# Antibody Fv mutants against a DUF427 protein

The target is a DUF427 domain-containing protein from Actinomycetota.

Target sequence: MYVSSQIEIEATKRRVTVRIGNTTIAESTRAQRMTEGDLPVRHYLPSEDVMMEMLEPSETITHCPYKGDARYWNVTVEGSEFKDMVWSYSTPLEEVSAIAGLLCFYDERVSLEVGE

Starting Fv, each chain numbered sequentially: VH: QVQLVESGGGVVRPGRSLRLSCAASGFTFGEYNMNWVRQAPGKGLEWVAYISAFKGKTYYRDSVKGRFTISRDDSKNTLYLQMNSLRTEDTAVYYCARVLEVMIGPERSSDPMDVWGLGTTVTVSS VL: DIVMTQSPLSLSVTPGEPASISCRSSQSLLLYPGVSFLDWYLQKPGHSPQLLIYLASTRASGVPDRFSGSGSGTEYTLKISRVEAEDVGVYYCMQTIEWPRTFGQGTKLEIK

A model of the two together, with the target as the first chain:
């Protein structure tokens, strides 16, 4: 059963590093850490900390009634394309405005490390 | 042409083992989550096990947990079900099924099964 | 575990007439407003199952528009507006909101 009102966002200075294989895609000490019910913890990163040249916009758009519309990017690493690996809410609902324009990776599909 | 073909079924005594294989063709197997679903003779469908694409996260129905292991070899486009300590109640036709991942939001997807194999029969009998 | 209960368990329909199959769940399958994790499958005699409907109301590719799904929360319905001979088989609902995934017991549809 989904319980819709359990979103918490906290800024963290811990180093978040995202890789595919040996290639670093993002590294940030400015993540917004989101917890949402039973869902995995997510780290939303400023685009300035992401290797945006490896990302190409996807035509995929989805809607969450509690966060807003998400858009996606494909990631290309060493000639291999990984579809819809990154998402962002550019105009999120007010309750989650802290993640506006930030990028989030599926840590179940990439290597994501959170340091000290 | 998208296709799934199971093999490895047979007749065995209780307590023995079998390994089922499911050969995939016509699509990029490594990108799809997969299920095993079974059907006892004259009975309905029963979900058995699931494995995700990429990191291989697994779930099992309780009655097979600890006895069955779902696995995949993406380089061979093949899904497996290792069935140990077989019981008479495991007698069924076993289907592999491809999950059509339908994204609802980044954190949630529905996972209907859009491609099914022909099934392989496992009979556990003393 | 979520128990899925179908009714009727058997249905005999004159060709060209409508049919309706109900599926009830022991817990809500509603993820978001308007989004229910309920799928429908058809298993024709001698064949593997095939997907008909997902997310309660979305038809799978290639499924004729005489098939429609509706419902929310704990009650769902599959309707066939005009039954054809090729629609014979066993219909299953399935929930995917939690583990383990569970099917209904099936509804056998026959032609009178």
């Amino acid at each position: 059963m989904y319980v819709s009102s359990q979103i918490e966002i906290e800024a963290t200075k811990r180093r978040v590093t995202v890789r595919i294989g040996n290639t670093t895609i993002a590294e940030s000490t400015r993540a917004q850490r989101m917890t949402e019910g039973d869902l995995p913890v997510r780290h939303y990163l400023p685009s300035e900390d992401v290797m945006m040249e490896m990302l190409e916009p996807s035509e995929t758009i989805t809607h969450c009634p509690y966060k807003g519309d998400a858009r996606y990017w494909n990631v290309t690493v060493e000639g291999s394309e990984f579809k819809d690996m990154v998402w962002s809410y550019s105009t999120p609902l007010e309750e989650v405005s802290a993640i506006a324009g930030l990028l989030c990776f599926y840590d179940e599909r990439v290597s994501l490390e959170v340091g000290e | 042409q998208v296709q799934l073909v199971e093999s490895g079924g047979g007749v065995v005594r209780p307590g023995r083992s079998l390994r089922l294989s499911c050969a995939a063709s016509g699509f990029t197997f490594g990108e799809y989550n997969m299920n095993w679903v079974r059907q006892a003779p004259g009975k309905g469908l029963e979900w058995v096990a699931y494995i995700s694409a990429f990191k291989g996260k697994t779930y099992y129905r309780d009655s097979v947990k600890g006895r069955f292991t779902i696995s995949r070899d993406d380089s061979k486009n093949t899904l497996y079900l290792q069935m140990n300590s077989l019981r008479t109640e495991d007698t069924a036709v076993y289907y592999c099924a491809r999950v059509l991942e339908v994204m609802i939001g980044p954190e949630r997807s529905s996972d209907p099964m859009d491609v099914w194999g022909l099934g392989t029969t496992v009979t556990v009998s003393s | 575990d979520i128990v899925m209960t179908q009714s009727p368990l058997s249905l005999s329909v004159t060709p060209g007439e409508p049919a309706s199959i109900s599926c009830r769940s022991s817990q809500s399958l509603l993820l978001y407003p308007g989004v229910s994790f309920l799928d429908w499958y058809l298993q024709k005699p001698g064949h593997s199952p095939q997907l008909l409907i997902y997310l309660a109301s979305t038809r799978a590719s290639g499924v004729p528009d005489r098939f429609s799904g509706s419902g929310s929360g704990t009650e769902y319905t599959l309707k066939i507006s005009r039954v054809e001979a090729e629609d014979v088989g066993v219909y299953y609902c399935m929930q995917t909101i939690e583990w383990p995934r569970t099917f209904g017991q099936g509804t056998k549809l026959e032609i009178k």

All structures and binding changes here are computed predictions, not laboratory measurements.

## Heavy-chain methionine 103 to leucine

Q: What consequence does this swap have for the starting design's binding?

A: Predicted binding becomes stronger, and this mutant becomes the baseline. Methionine rests against target Tyr72, while leucine also reaches target Asp84, suggesting a snugger fit. Elsewhere, light-chain Tyr32 gains a hydrogen bond to the target's His63 backbone, and heavy-chain Arg108 leaves target Leu39.

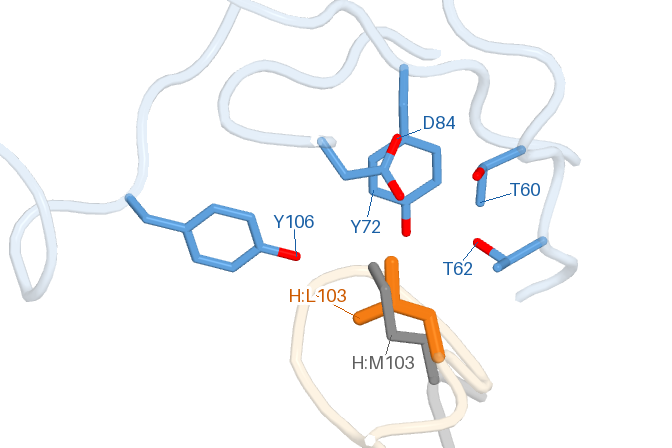
Heavy-chain methionine 103 (old, gray) to leucine (new, orange), with target Tyr72 and Asp84 in blue. Each close-up shows one of several predicted models, with close polar atoms joined by dashes; the text counts only contacts that most of the models share.

## Heavy-chain leucine 103 to lysine

Q: Would this mutant bind less well than the baseline?

A: No, it is predicted to bind about as well, and leucine stays. Lysine's long hydrocarbon stem keeps contact with target Tyr72 and Asp84. A new hydrogen bond to target Tyr106 may be offset by repulsion from target Arg109 and by heavy-chain Lys55 losing its bond to target Asp107.

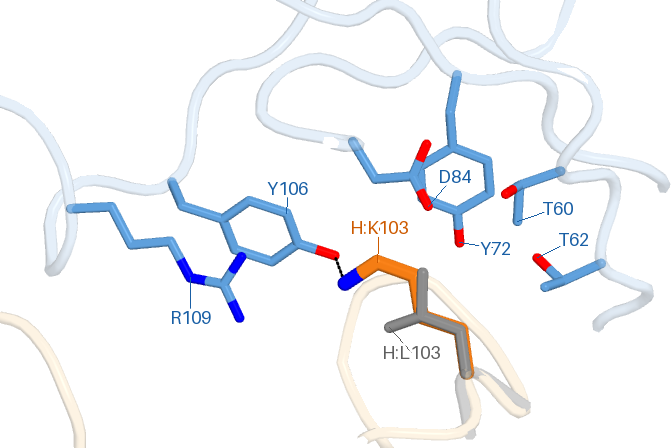
Heavy-chain leucine 103 to lysine, with target Tyr72, Asp84, Tyr106 and Arg109.

## Heavy-chain lysine 55 to arginine

Q: Does this swap leave affinity intact?

A: Yes, predicted affinity is intact, and the baseline keeps lysine. Both long, positive side chains lie against target Glu108 and hydrogen-bond to the target backbone, lysine at Asp107 and Val110, arginine at Asp107 and Glu108. Either donor seems to suit this loop.

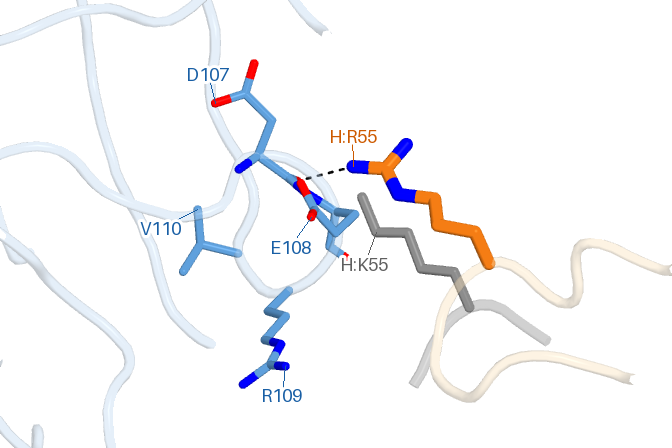
Heavy-chain lysine 55 to arginine, with target Asp107 through Val110.

## Heavy-chain glutamate 107 to lysine

Q: True or false: this mutant no longer binds as well as the baseline.

A: True, predicted binding is far weaker, so glutamate stays. It touches target Leu39 and forms a salt bridge with target Arg42, despite the target's nearby Glu36. The mutant cannot be placed reliably, but reversing the charge probably turns that bridge into repulsion.

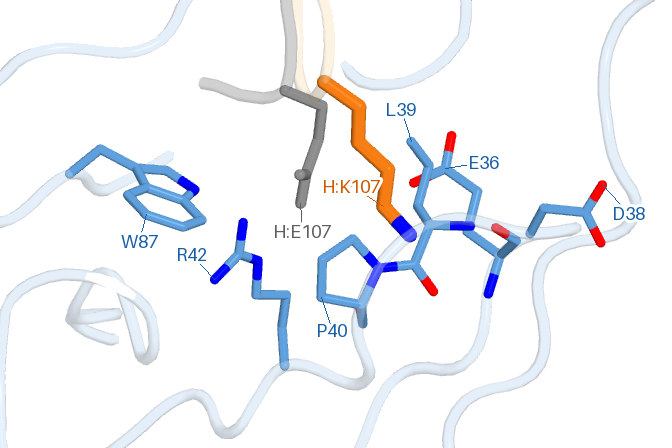
Heavy-chain glutamate 107 to lysine, overlaid on the baseline pose, with target Glu36, Leu39 and Arg42.

## Light-chain serine 28 to asparagine

Q: How would this swap change the interaction?

A: The prediction is essentially unchanged, and serine stays. Both small polar residues only graze target Met1, suggesting a peripheral position. Light-chain Tyr32 loses its hydrogen bond to target His63 at no evident cost.

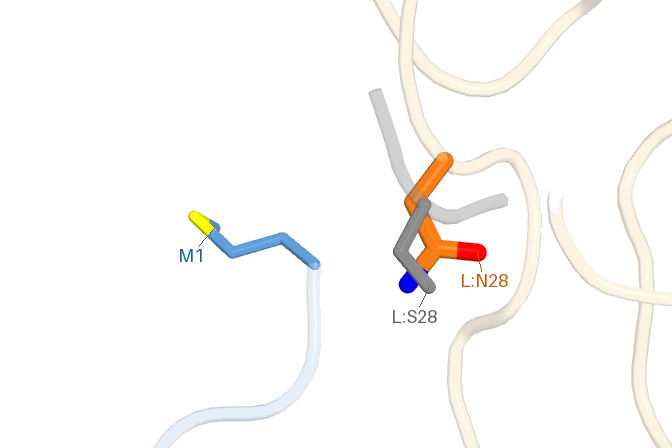
Light-chain serine 28 to asparagine, with target Met1.

## Heavy-chain glutamate 107 to valine

Q: What does this swap do to binding?

A: Computed binding becomes much weaker, and the swap is dropped. No dependable pose emerges. Valine is short and uncharged, so any hydrophobic contact with target Leu39 presumably cannot replace glutamate's salt bridge to target Arg42.

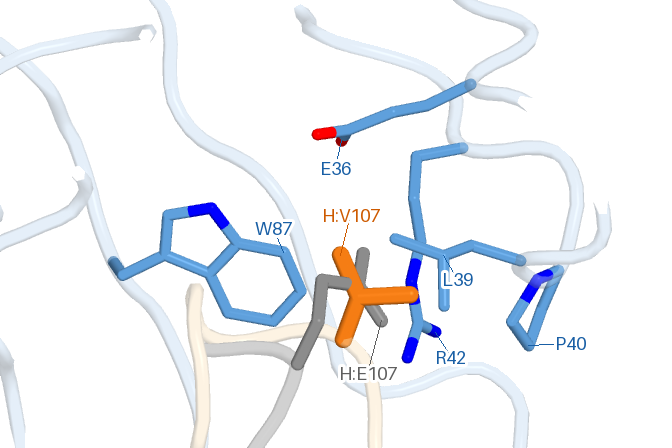
Heavy-chain glutamate 107 to valine, with target Leu39 and Arg42.

## Heavy-chain isoleucine 104 to threonine

Q: Would this mutant bind less well than the baseline?

A: Yes, it is expected to bind less well, so isoleucine stays. Both it and the smaller, more polar threonine merely brush target Thr62 and His63, so the contacts do not explain the loss.

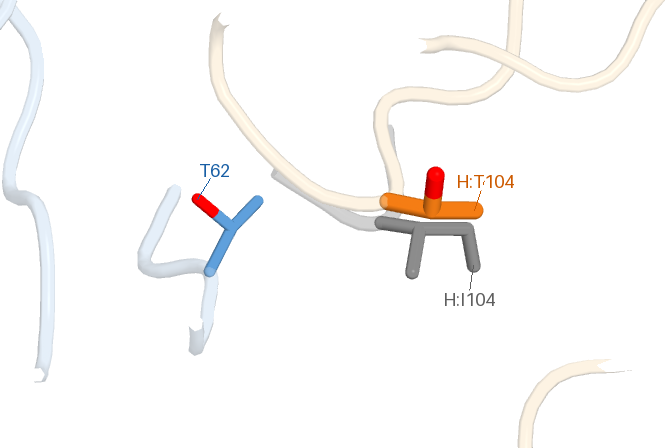
Heavy-chain isoleucine 104 to threonine, with target Thr62.

## Heavy-chain phenylalanine 54 to lysine

Q: Is affinity preserved after this swap?

A: No, predicted affinity drops sharply, and phenylalanine is kept. Its ring, in CDR-H2, lies against target Phe82 and Arg109. The mutant's placement is uncertain, but lysine probably sacrifices that broad contact and brings a positive charge beside the arginine.

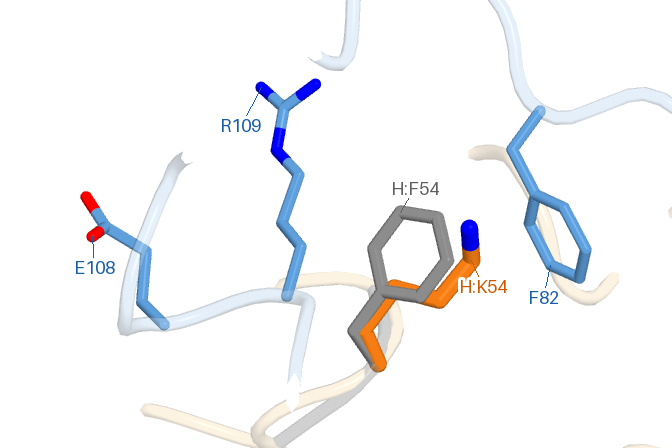
Heavy-chain phenylalanine 54 to lysine, overlaid on the baseline pose, with target Phe82 and Arg109.

## Heavy-chain leucine 103 to glycine

Q: True or false: this mutant falls short of the baseline.

A: True, modelled binding is far weaker, with no reliable pose, so leucine remains. Glycine has no side chain to set against target Tyr72 and Asp84, and it may also loosen the CDR-H3 loop.

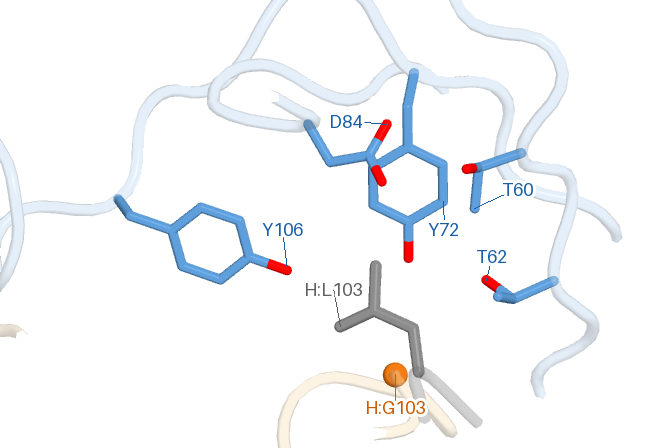
Heavy-chain leucine 103 to glycine, overlaid on the baseline pose, with target Tyr72 and Asp84.

## Heavy-chain glutamate 31 to aspartate and arginine 108 to alanine, with light-chain leucine 30 to isoleucine

Q: How would these swaps change the interaction?

A: They are predicted to weaken it greatly, and none is kept. In the baseline, heavy-chain Glu31 only skims target Glu81, and the other two make no lasting target contact. With no trustworthy pose for the mutant, the loss is unexplained and cannot be assigned to one swap.

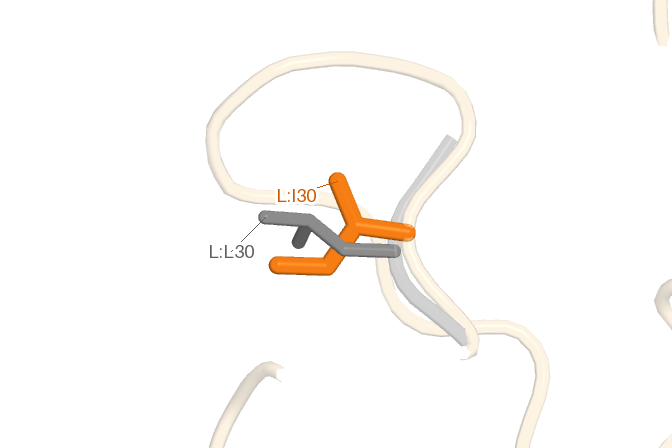
Light-chain leucine 30 to isoleucine, overlaid on the baseline pose, with no target residue close enough to draw.

## Heavy-chain glycine 105 to valine

Q: What consequence does this swap have for binding?

A: Predicted binding becomes stronger, making this mutant the baseline. Glycine hardly reaches target Thr62, Tyr72 and Tyr106, whereas valine settles against target Cys64, plausibly filling a gap.

Its heavy-chain neighbors shift too. Leu103 trades target Asp84 for Thr62, and Glu101 loses a salt bridge to target Arg109. Glu107 moves its bridge from target Arg42 to Lys67 and gains a hydrogen bond to target Tyr44.

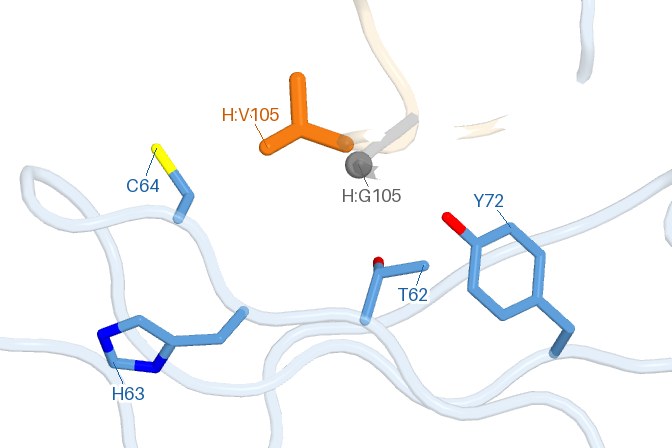
Heavy-chain glycine 105 to valine, with target Thr62, Cys64 and Tyr72.

## Heavy-chain leucine 103 to lysine, valine 105 to serine and glutamate 107 to aspartate

Q: Would this mutant bind less well than the baseline?

A: Yes, predicted binding is weaker, and the baseline stands. Lysine keeps target Tyr72, exchanges Thr62 for Asp84 and hydrogen-bonds to Tyr106, but sits near the target's positive Arg109. Serine only grazes target Cys64. Aspartate bridges to target Arg42 instead of Lys67 and lacks glutamate's hydrogen bonds to target Tyr44 and Tyr89. Looser packing at Cys64 may contribute, but no swap is isolated.

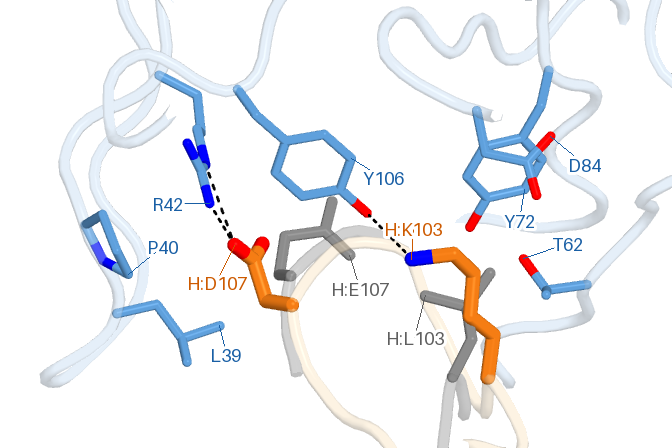
Heavy-chain glutamate 107 to aspartate and leucine 103 to lysine, with target Arg42, Tyr72, Asp84 and Tyr106.

## Heavy-chain leucine 103 to isoleucine

Q: Does this swap leave affinity intact?

A: No, computed affinity drops, so leucine stays. It presses against target Thr62 and Tyr72, while isoleucine only brushes these and Asp84. Branching nearer the backbone apparently suits this site less well, despite the similar size and hydrophobicity.

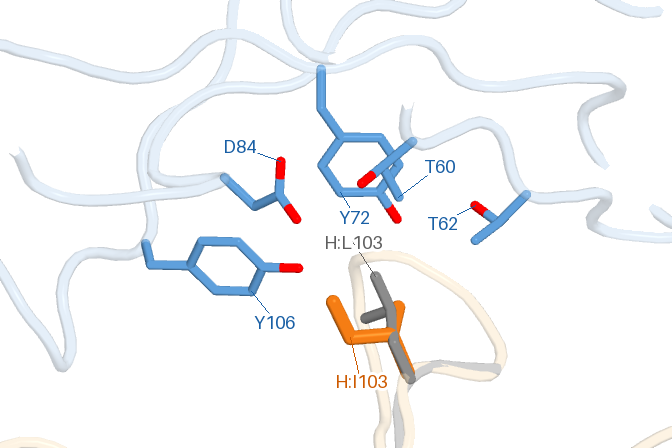
Heavy-chain leucine 103 to isoleucine, with target Thr62, Tyr72 and Asp84.

## Heavy-chain glutamate 107 to glutamine

Q: True or false: this mutant no longer binds as well as the baseline.

A: True, it is predicted to bind far less well and is set aside. Glutamine still touches target Leu39 but loses the salt bridge to Lys67 and the hydrogen bonds to Tyr44 and Tyr89. Heavy-chain Glu101 regains its bridge to target Arg109, and heavy-chain Leu103 returns from target Thr62 to Asp84. Since glutamine nearly matches glutamate's shape, the missing charge is the likely cause.

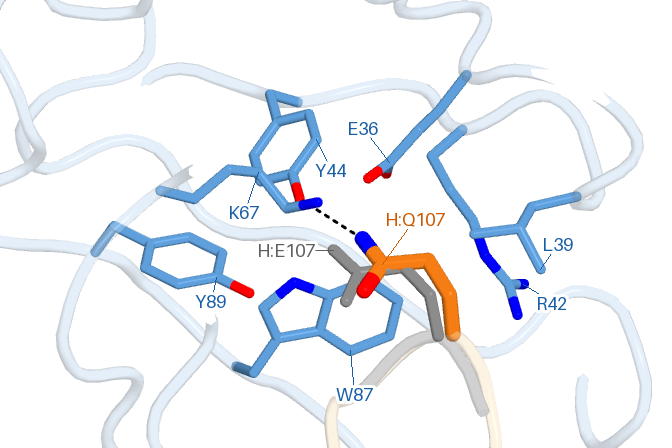
Heavy-chain glutamate 107 to glutamine, with target Leu39, Tyr44, Lys67 and Tyr89.

## Heavy-chain isoleucine 104 to leucine

Q: How would this swap change the interaction?

A: It would weaken it, by prediction, so isoleucine remains. Both residues scarcely meet target Thr62 and His63, though light-chain Tyr32 loses contact with target Tyr66. As threonine also falls short, isoleucine may act indirectly by shaping the loop.

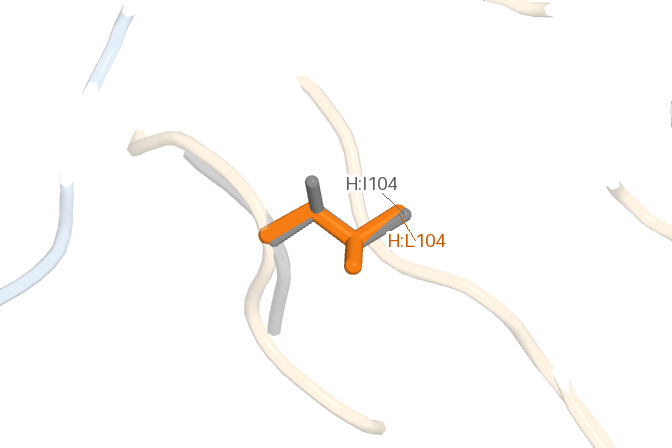
Heavy-chain isoleucine 104 to leucine, with no target residue close enough to draw.

## Heavy-chain valine 105 to aspartate and glutamate 107 to aspartate, with light-chain proline 33 to glutamine

Q: What consequence do these swaps have for binding?

A: Predicted binding becomes stronger, and all three enter the baseline. Heavy-chain Asp105 keeps valine's contact with target Cys64. Heavy-chain Asp107 stays against target Leu39 and bridges to Arg42, replacing glutamate's links to target Lys67, Tyr44 and Tyr89. Light-chain Gln33 gives up proline's contacts with target Tyr2 and Pro65.

Elsewhere, heavy-chain Phe54 gains target Phe82, heavy-chain Leu103 shifts from target Thr62 to Asp84, and light-chain Tyr32 leaves target Tyr66. These mixed changes do not clearly explain the gain, and no single swap can take the credit.

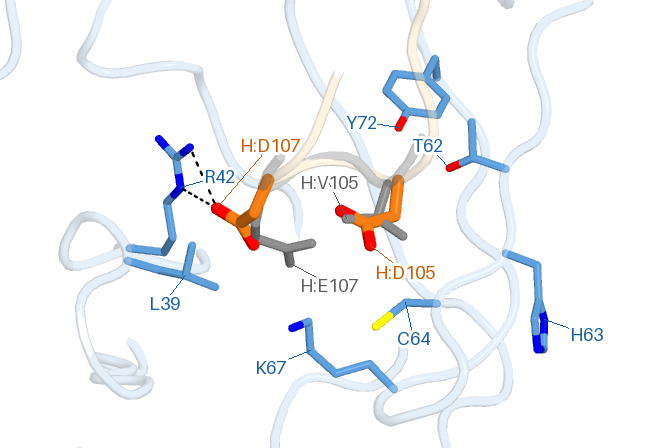
Heavy-chain valine 105 and glutamate 107 each to aspartate, with target Leu39, Arg42, Cys64 and Lys67.

## What this target wants from a binder

The best design overall is predicted to bind far better than the start. It carries heavy-chain Leu103, Asp105 and Asp107 and light-chain Gln33.

Final sequence: VH: QVQLVESGGGVVRPGRSLRLSCAASGFTFGEYNMNWVRQAPGKGLEWVAYISAFKGKTYYRDSVKGRFTISRDDSKNTLYLQMNSLRTEDTAVYYCARVLEVLIDPDRSSDPMDVWGLGTTVTVSS VL: DIVMTQSPLSLSVTPGEPASISCRSSQSLLLYQGVSFLDWYLQKPGHSPQLLIYLASTRASGVPDRFSGSGSGTEYTLKISRVEAEDVGVYYCMQTIEWPRTFGQGTKLEIK

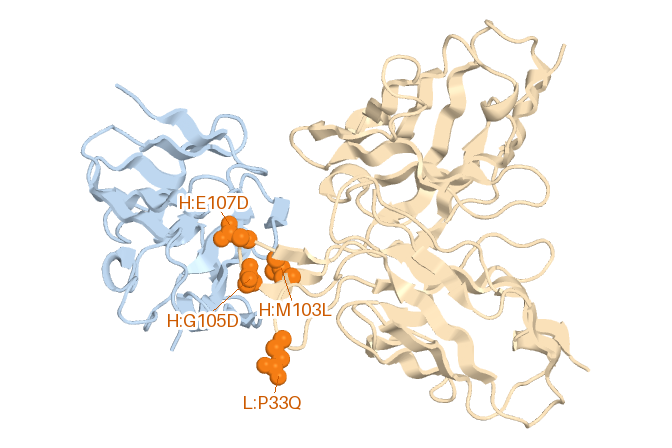
The final complex, with the target pale blue, the binder pale orange and side chains that differ from the start as orange spheres.

In the heavy-chain CDR-H3, the predictions favor an acid at 107, paired with target Arg42 or Lys67. Position 103 suits a side chain that reaches target Tyr72 and a neighbor, with leucine and lysine about equal. Position 105 suits one that meets target Cys64: valine or, in combination with other swaps, aspartate. Isoleucine is preferred at 104.

In CDR-H2, they favor aromatic Phe54 against target Phe82 and Arg109, and lysine or arginine at 55 bonding to the target backbone. Two unvaried residues complete the modelled interface: heavy-chain Pro106, against target Ala70, Trp87 and Tyr89, and light-chain Tyr32, at target His63 and Pro65.

On the heavy chain, the predictions argue against a neutral or positive residue at 107, glycine or isoleucine at 103, threonine or leucine at 104, and lysine at 54.